# Fitting an antibody to ferrous iron transport protein A

The site on ferrous iron transport protein A mixes lysines and glutamates with exposed leucine and valine side chains. How does an antibody cover the greasy parts without stranding the charges away from water?

Target: MKEKLIPLNLLPIGGFARVKELVSEGSARRRMLDLGLITDTKVESLRKSPSGDPIAYEIRGTVIALRSEEASKILVEAIEK

Starting antibody Fv: VH: QVQLQESGPGLVKPSETLSLTCTVSGFSISGSALHWVRQAPGKGLEWLGVIYPENLTLYNTPFTSRLTISVDTSKNQFSLKLSSVTAADTAVYYCARGSSKNLDHWGQGTLVTVSS VL: EIVLTQSPDFQSVTPKEKVTITCRASQSVYNNLHWYQQKPDQSPKLLIKHASTLESGIPSRFSGSGSGTDFTLTINSLEAEDAATYYCQQSLTLRRTFGQGTKLEIK

Co-folded model of the target and the binder:
């Protein structure tokens, strides 16, 4: 149950999750950490762009758009809130 | 109960490919971080790599050109292939499950000897 | 790459004594430091996670402390079954690394 990791881009729209692992490297990793995507940070998947990518996420009260290439390297555990 | 078990040939010839399989039970393989670690005789632990959901892999730097980790969800297995082996690759190989950035369950290990 | 250096490499100890093993990281790993026990001819077993949290089923004589670069594994009142090699492991970076190990033998 709580052991299941999914890539953030597979979190359903309107779903909530907590960040578990950030597997990007280099400058991409630094950027994600600077956006607040650290362990146990709560994120919400808000909406897709008209083309379906990127997806808007709420992270620590800020809305950030992430493309699926970026979001797929953020491993999360889905939660109910 | 969470279980992991390594299997594969115990003897591999130099320059060939070492191939191992880890069979798991008691947890969801498709939602897990899955690791390989090895230990040369009389030596310490060496982390080889990890595979995450959706086949995202990370390998230890010395192995990036020779190592492949893959998952077969239908068989509850993940595997290691290490190409172009030498005697330096002789070791006990462990599979392990990742939890909270540590390795909380380990297989019993299997010795692979590289010898002509 | 984060290098973990353990001390001592080897220690011969008497049952019931307090034993301290150290792990020093080449840069801060915060609390991303874990300890494993490996008894002879066995696989490693997770003892302590996140510097100080005891894994379920591990005897309370084991404890961990430290943060940043300096970490300590303590065994209060050593038992004969604690003869093993102990490894620290960091998880701050994606590529996990282990210390070189500390071997404890019981006199």
């Amino acid at each position: 149950m709580k052991e299941k990791l999914i890539p953030l881009n597979l979190l359903p729209i309107g779903g909530f999750a907590r960040v578990k692992e950030l597997v990007s490297e280099g400058s991409a990793r630094r950027r994600m950490l600077d956006l607040g995507l650290i362990t146990d940070t709560k994120v919400e998947s808000l909406r897709k762009s008209p083309s379906g990518d990127p997806i808007a996420y709420e992270i620590r009260g800020t809305v950030i758009a992430l493309r699926s290439e970026e979001a797929s390297k953020i491993l999360v555990e889905a939660i109910e809130k | 109960q969470v279980q992991l078990q390594e299997s594969g040939p115990g003897l591999v010839k130099p320059s060939e490919t070492l191939s191992l399989t880890c069979t798991v039970s008691g947890f969801s393989i498709s939602g897990s971080a899955l690791h390989w670690v090895r230990q040369a005789p009389g030596k310490g632990l060496e982390w080889l790599g990890v595979i995450y959901p959706e086949n995202l892999t990370l390998y230890n730097t010395p192995f990036t050109s020779r190592l492949t980790i893959s998952v077969d969800t239908s068989k509850n297995q993940f595997s290691l292939k290490l190409s172009s082996v030498t005697a330096a690759d002789t070791a006990v190989y462990y599979c392990a499950r990742g939890s909270s950035k540590n390795l909380d369950h380990w297989g019993q290990g299997t010795l692979v000897t590289v010898s002509s | 790459e984060i290098v973990l250096t353990q001390s001592p490499d080897f220690q011969s100890v008497t049952p019931k004594e307090k034993v301290t093993i150290t792990c020093r990281a080449s840069q801060s790993v915060y609390n991303n430091l874990h300890w494993y026990q490996q008894k002879p001819d066995q696989s490693p077993k997770l003892l302590i996670k996140h510097a100080s949290t005891l894994e379920s089923g591990i005897p309370s004589r084991f404890s961990g402390s430290g943060s940043g670069t300096d970490f300590t594994l303590t065994i209060n009142s050593l038992e004969a079954e604690d003869a093993a090699t102990y490894y620290c492991q960091q998880s701050l970076t994606l590529r996990r690394t282990f210390g070189q190990g500390t071997k404890l033998e019981i006199k």

All binding effects and structures here come from a prediction model, with no laboratory measurement behind them. H: and L: mark the antibody's heavy and light chains, unprefixed residues are the target's, and numbering is sequential along each chain. Each variant is compared with the parent sequence, the best design so far.

## H:Ser28→Trp + L:Leu94→Phe

H:Ser28 grazes Lys4, while L:Leu94 rests against Val23, Glu25 and Arg29. What do two aromatic rings do here?

The modelled interaction gets far weaker, with no reliable pose. Crowding is plausible, but neither swap can be singled out.

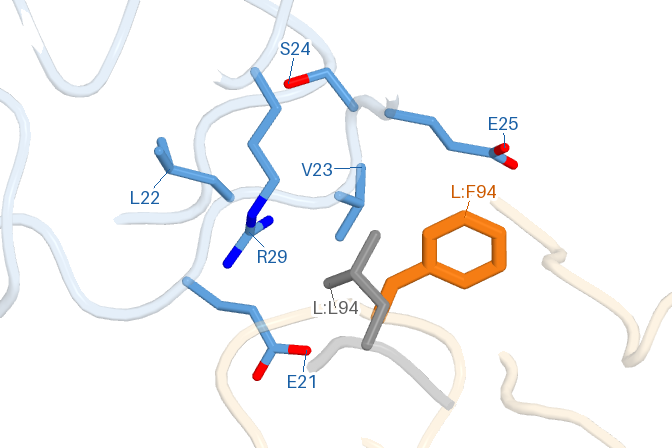
L:Leu94→Phe near Val23, Glu25 and Arg29, with the old side chain gray, the new one orange and target residues blue. In every panel, a dashed line is a polar contact in that particular model; the text follows the consensus of the predictions, so the two can differ.

## H:Tyr52→Arg + H:Glu54→Asp

H:Tyr52 hydrogen-bonds to Glu21 and touches Val23 and Leu75; H:Glu54 lies against Pro7 and Leu10. Can arginine and a shorter acid take over?

The predicted interaction weakens sharply, leaving the antibody's placement uncertain. Either swap might cost nonpolar contact.

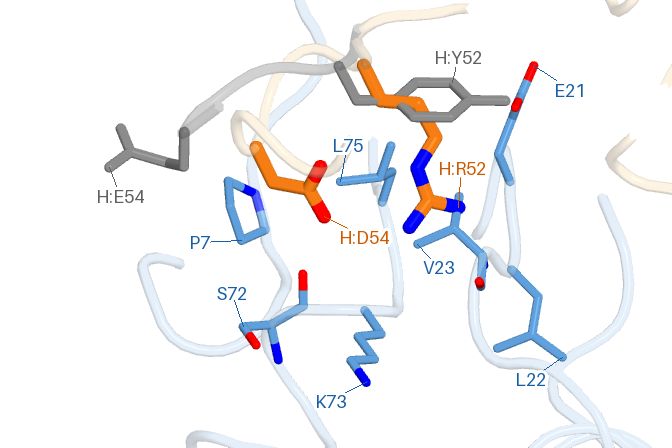
H:Tyr52→Arg + H:Glu54→Asp overlaid on the parent's pose, near Pro7, Glu21 and Val23.

## H:Lys101→Gly

H:Lys101 donates a hydrogen bond to Thr39. What happens without its side chain?

A much weaker modelled interaction follows, with no convincing pose. Both the lost bond and a floppier loop could contribute.

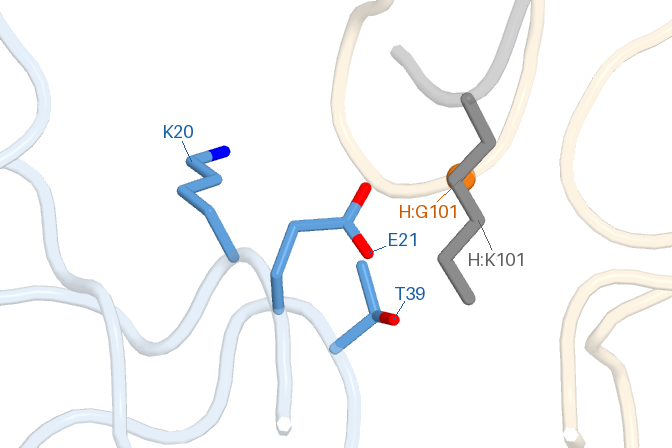
H:Lys101→Gly beside Lys20, Glu21 and Thr39.

## L:Arg96→Ser

L:Arg96 forms a salt bridge with Glu21. Will a small, neutral hydroxyl serve?

The modelled interaction gets weaker. Serine finds no steady partner, while H:Lys101 settles against Glu21, close to the like charge of Arg29. Losing the bridge is the likely cause.

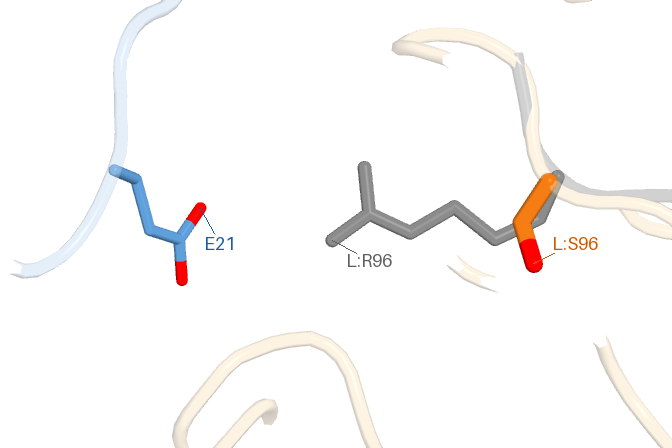
L:Arg96→Ser beside Glu21.

## L:Leu94→Trp

How does the largest side chain fare where L:Leu94 meets Val23, Glu25 and Arg29?

The computed interaction is far weaker, and no dependable pose emerges. Tryptophan's rigid double ring probably needs more room than is available.

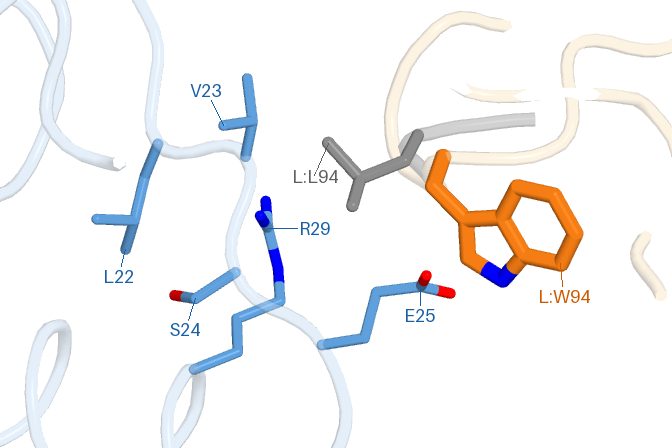
L:Leu94→Trp overlaid on the parent's pose, near Val23, Glu25 and Arg29.

## H:Pro53→Asp

H:Pro53 sits against Leu5. Does an acid suit this spot?

The modelled interaction becomes much weaker and the pose uncertain. Aspartate likely pays for placing charge beside leucine, and it also removes proline's restraint on the backbone.

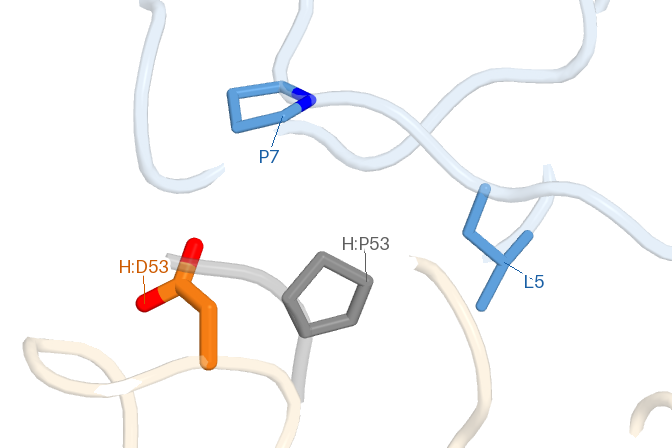
H:Pro53→Asp overlaid on the parent's pose, near Leu5 and Pro7.

## H:Phe27→Leu + L:Leu92→Phe

H:Phe27 has no lasting target contact, and L:Leu92 only brushes Arg29. What if they trade side chains?

The modelled interaction gets stronger, and this variant becomes the parent sequence. H:Leu27 touches Lys2, while H:Arg97 and H:Ser100 gain hydrogen bonds to Glu3. L:Phe92 makes no steady contact. The loops may have resettled, though the credit cannot be assigned to either swap.

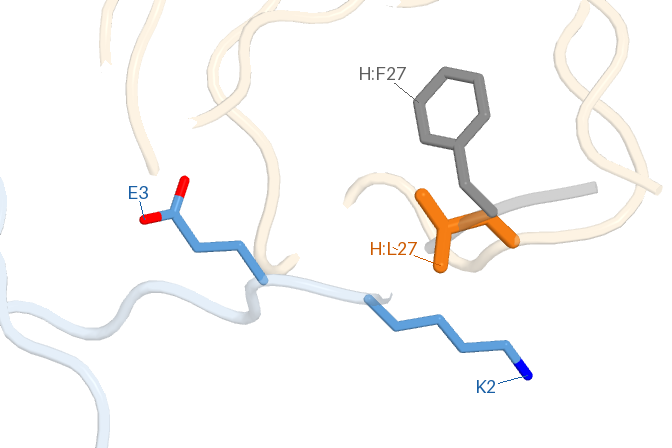
H:Phe27→Leu beside Lys2 and Glu3.

## H:Asn102→Ala

H:Asn102 has no regular partner on the target. Does its amide matter?

The predicted interaction is about the same, so the parent sequence stays. Alanine makes no steady contact either, suggesting that the amide contributes little.

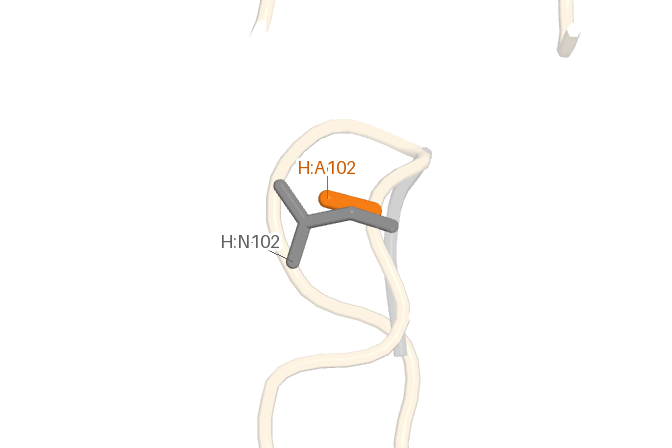
H:Asn102→Ala, with no target residue close enough to draw.

## H:Leu58→Ala

H:Leu58 just reaches Glu25. What does trimming it do?

The modelled interaction holds roughly level, and leucine is retained. Alanine falls out of contact, and Arg29 trades its packing with L:Leu94 for a backbone hydrogen bond involving L:Phe92. The bulk of H:Leu58 seems dispensable here.

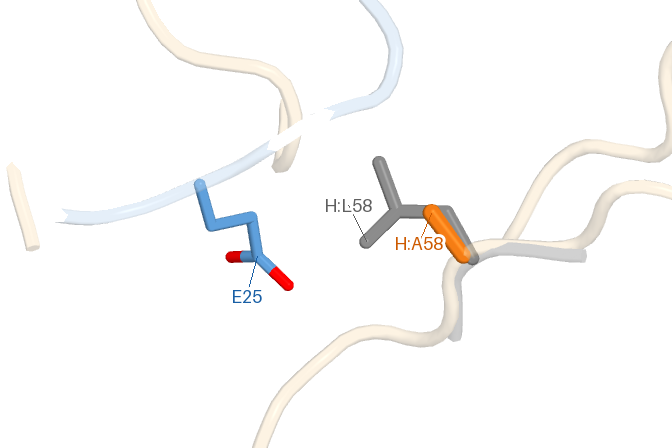
H:Leu58→Ala beside Glu25.

## L:Leu94→Phe

L:Leu94 still lies against Val23, Glu25 and Arg29. How does phenylalanine do as a lone swap?

It weakens the modelled interaction. The ring keeps Val23 and Glu25 but loses Arg29, and H:Leu58 replaces H:Leu56 against Val23. Despite some new contacts elsewhere, the extra bulk appears to disturb the fit.

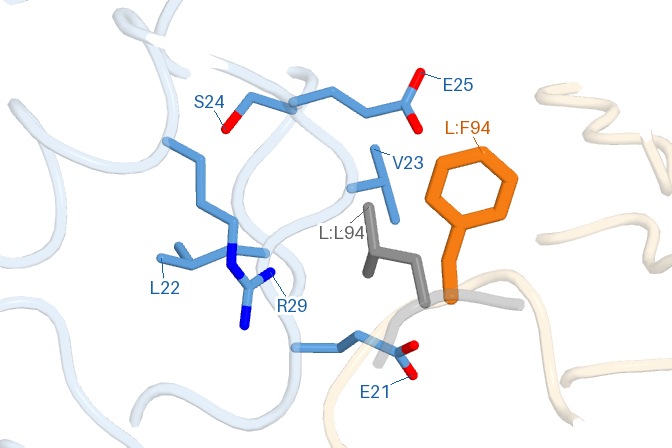
L:Leu94→Phe among Val23, Glu25 and Arg29.

## H:Glu54→Asp

H:Glu54 leans on Pro7 and Leu10. With charge preserved, does one methylene make a difference?

The computed interaction gets far weaker, with no trustworthy pose. Glutamate's reach probably matters. This swap could also explain the earlier paired result, leaving the effect of H:Tyr52→Arg unresolved.

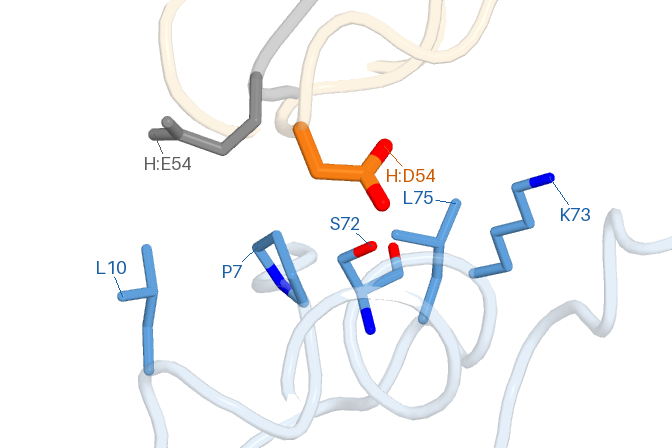
H:Glu54→Asp overlaid on the parent's pose, near Pro7, Leu10 and Lys73.

## H:Leu58→Tyr

Given that H:Leu58 only skims Glu25, what does a longer, aromatic side chain offer?

The result is a weaker modelled interaction. Tyrosine touches Val23 and hydrogen-bonds to its backbone, but H:Leu56 loses Val23 and L:Leu94 loses Arg29. The new contacts may be worth less than those displaced.

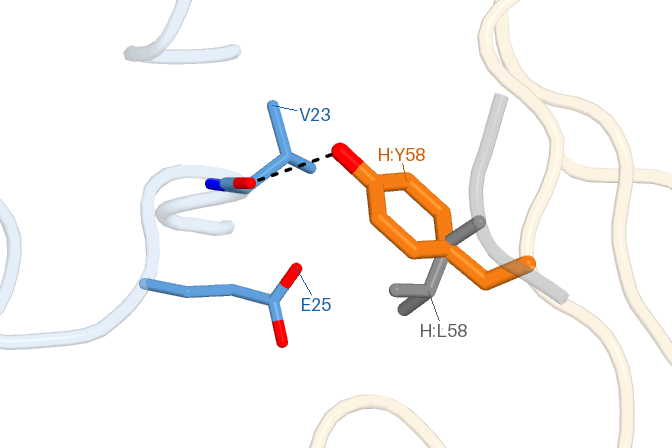
H:Leu58→Tyr beside Val23 and Glu25.

## H:Leu56→Phe

H:Leu56 nestles against Val23 and Lys73. Can a ring fill that role?

The predicted interaction weakens. Phenylalanine keeps both neighbors and adds Ser72, yet H:Tyr52 and H:Ser100 lose their hydrogen bonds to Glu21 and Glu3, and H:Glu54 leaves Leu10. The ring may nudge the interface out of alignment.

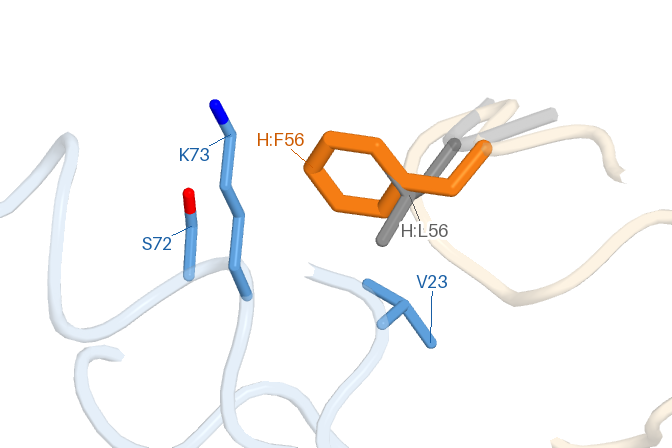
H:Leu56→Phe beside Val23, Ser72 and Lys73.

## L:Arg95→Asn

L:Arg95 makes a salt bridge with Glu25. Is a neutral amide enough?

With asparagine, the modelled interaction gets weaker. It holds no steady contact, and H:Arg97 loses its bond to the Glu3 backbone. Reaching Glu25 likely takes both length and positive charge.

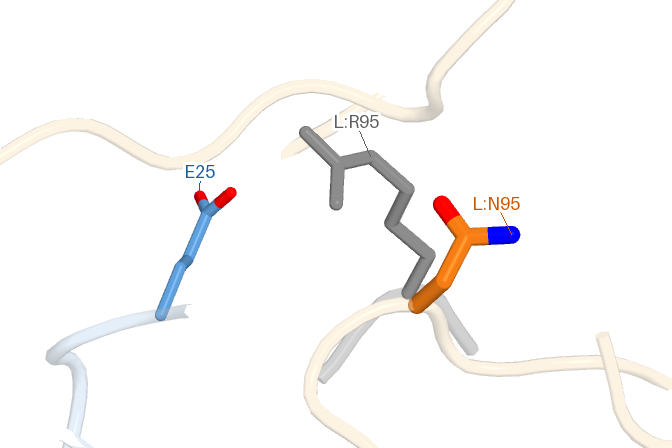
L:Arg95→Asn beside Glu25.

## L:Leu94→Gly

What if L:Leu94 gives up the side chain that touches Val23, Glu25 and Arg29?

The modelled interaction strengthens, and glycine joins the parent sequence. It merely grazes Arg29, but H:Leu58 now meets Val23 and L:Phe92 gains a backbone hydrogen bond with Arg29. Both contacts also appeared with phenylalanine here, so they cannot explain the gain alone. Relief from crowding would fit the glycine, phenylalanine and tryptophan results together.

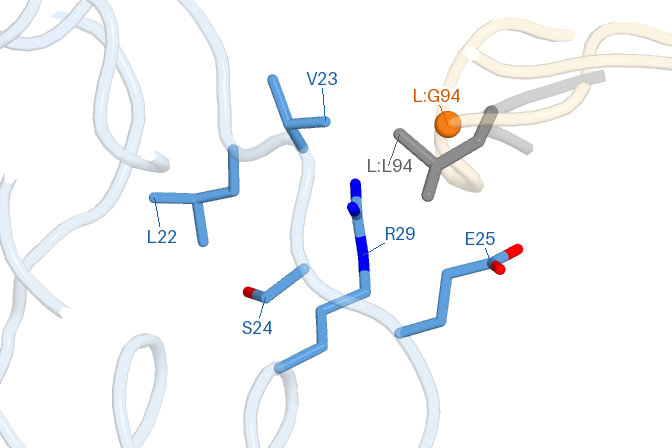
L:Leu94→Gly near Val23, Glu25 and Arg29.

## H:Gly31→Asp

H:Gly31 shares a backbone-to-backbone hydrogen bond with Leu5. What comes of adding an acidic side chain?

The computed interaction gets stronger, and the swap is carried forward. Aspartate keeps that bond and rests against Lys4, though H:Leu58 slips off Val23. Nearby lysines probably favor its negative charge, even without a salt bridge.

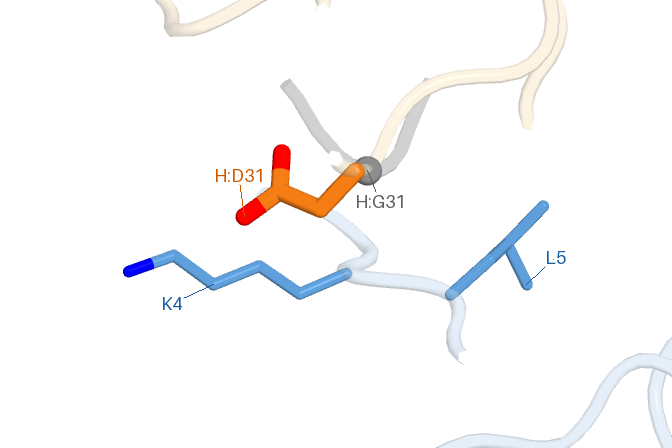
H:Gly31→Asp beside Lys4 and Leu5.

## H:Leu27→Phe

H:Leu27 now makes only glancing contact with Lys2. How does the original phenylalanine behave in this setting?

The modelled interaction gets far stronger, giving a new parent sequence. The ring itself hardly touches Lys2, but that lysine gains a salt bridge and a backbone hydrogen bond with H:Asp31, plus a hydrogen bond with H:Ser32. H:Arg97 loses its bond to Glu3. Phenylalanine may act indirectly, shaping the loop that presents the aspartate.

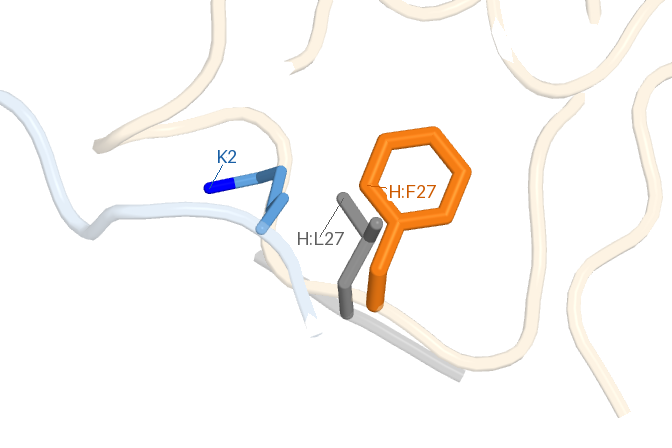
H:Leu27→Phe beside Lys2.

## What this target wants

The best design overall carries H:Gly31→Asp + L:Leu92→Phe + L:Leu94→Gly, and its predicted interaction is far stronger than the starting antibody's.

Final sequence: VH: QVQLQESGPGLVKPSETLSLTCTVSGFSISDSALHWVRQAPGKGLEWLGVIYPENLTLYNTPFTSRLTISVDTSKNQFSLKLSSVTAADTAVYYCARGSSKNLDHWGQGTLVTVSS VL: EIVLTQSPDFQSVTPKEKVTITCRASQSVYNNLHWYQQKPDQSPKLLIKHASTLESGIPSRFSGSGSGTDFTLTINSLEAEDAATYYCQQSFTGRRTFGQGTKLEIK

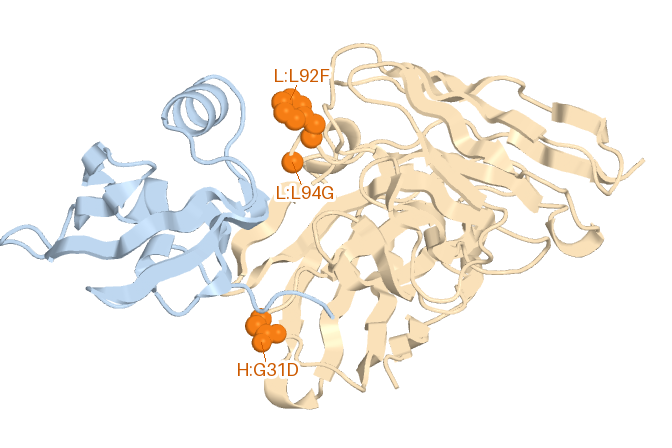
The final complex, with the target pale blue, the antibody pale orange and side chains that differ from the start as orange spheres.

The predictions favor matched charges: an acid at H:31 for Lys2 and Lys4, and arginines at L:95 and L:96 for Glu25 and Glu21. They also favor keeping H:Lys101 for Thr39, and phenylalanine at H:27 alongside the new acid.

The nonpolar surface is covered by H:Pro53 on Leu5, the full length of H:Glu54 on Pro7 and Leu10, and H:Leu56 on Val23. H:Tyr52 spans Glu21, Val23 and Leu75, although its contribution, like that of L:Phe92, is never isolated.

At L:94, the predictions prefer glycine. They argue against aromatic rings there or at H:56, tyrosine at H:58, aspartate at H:53 or H:54, and small neutral replacements for the interface's positive residues.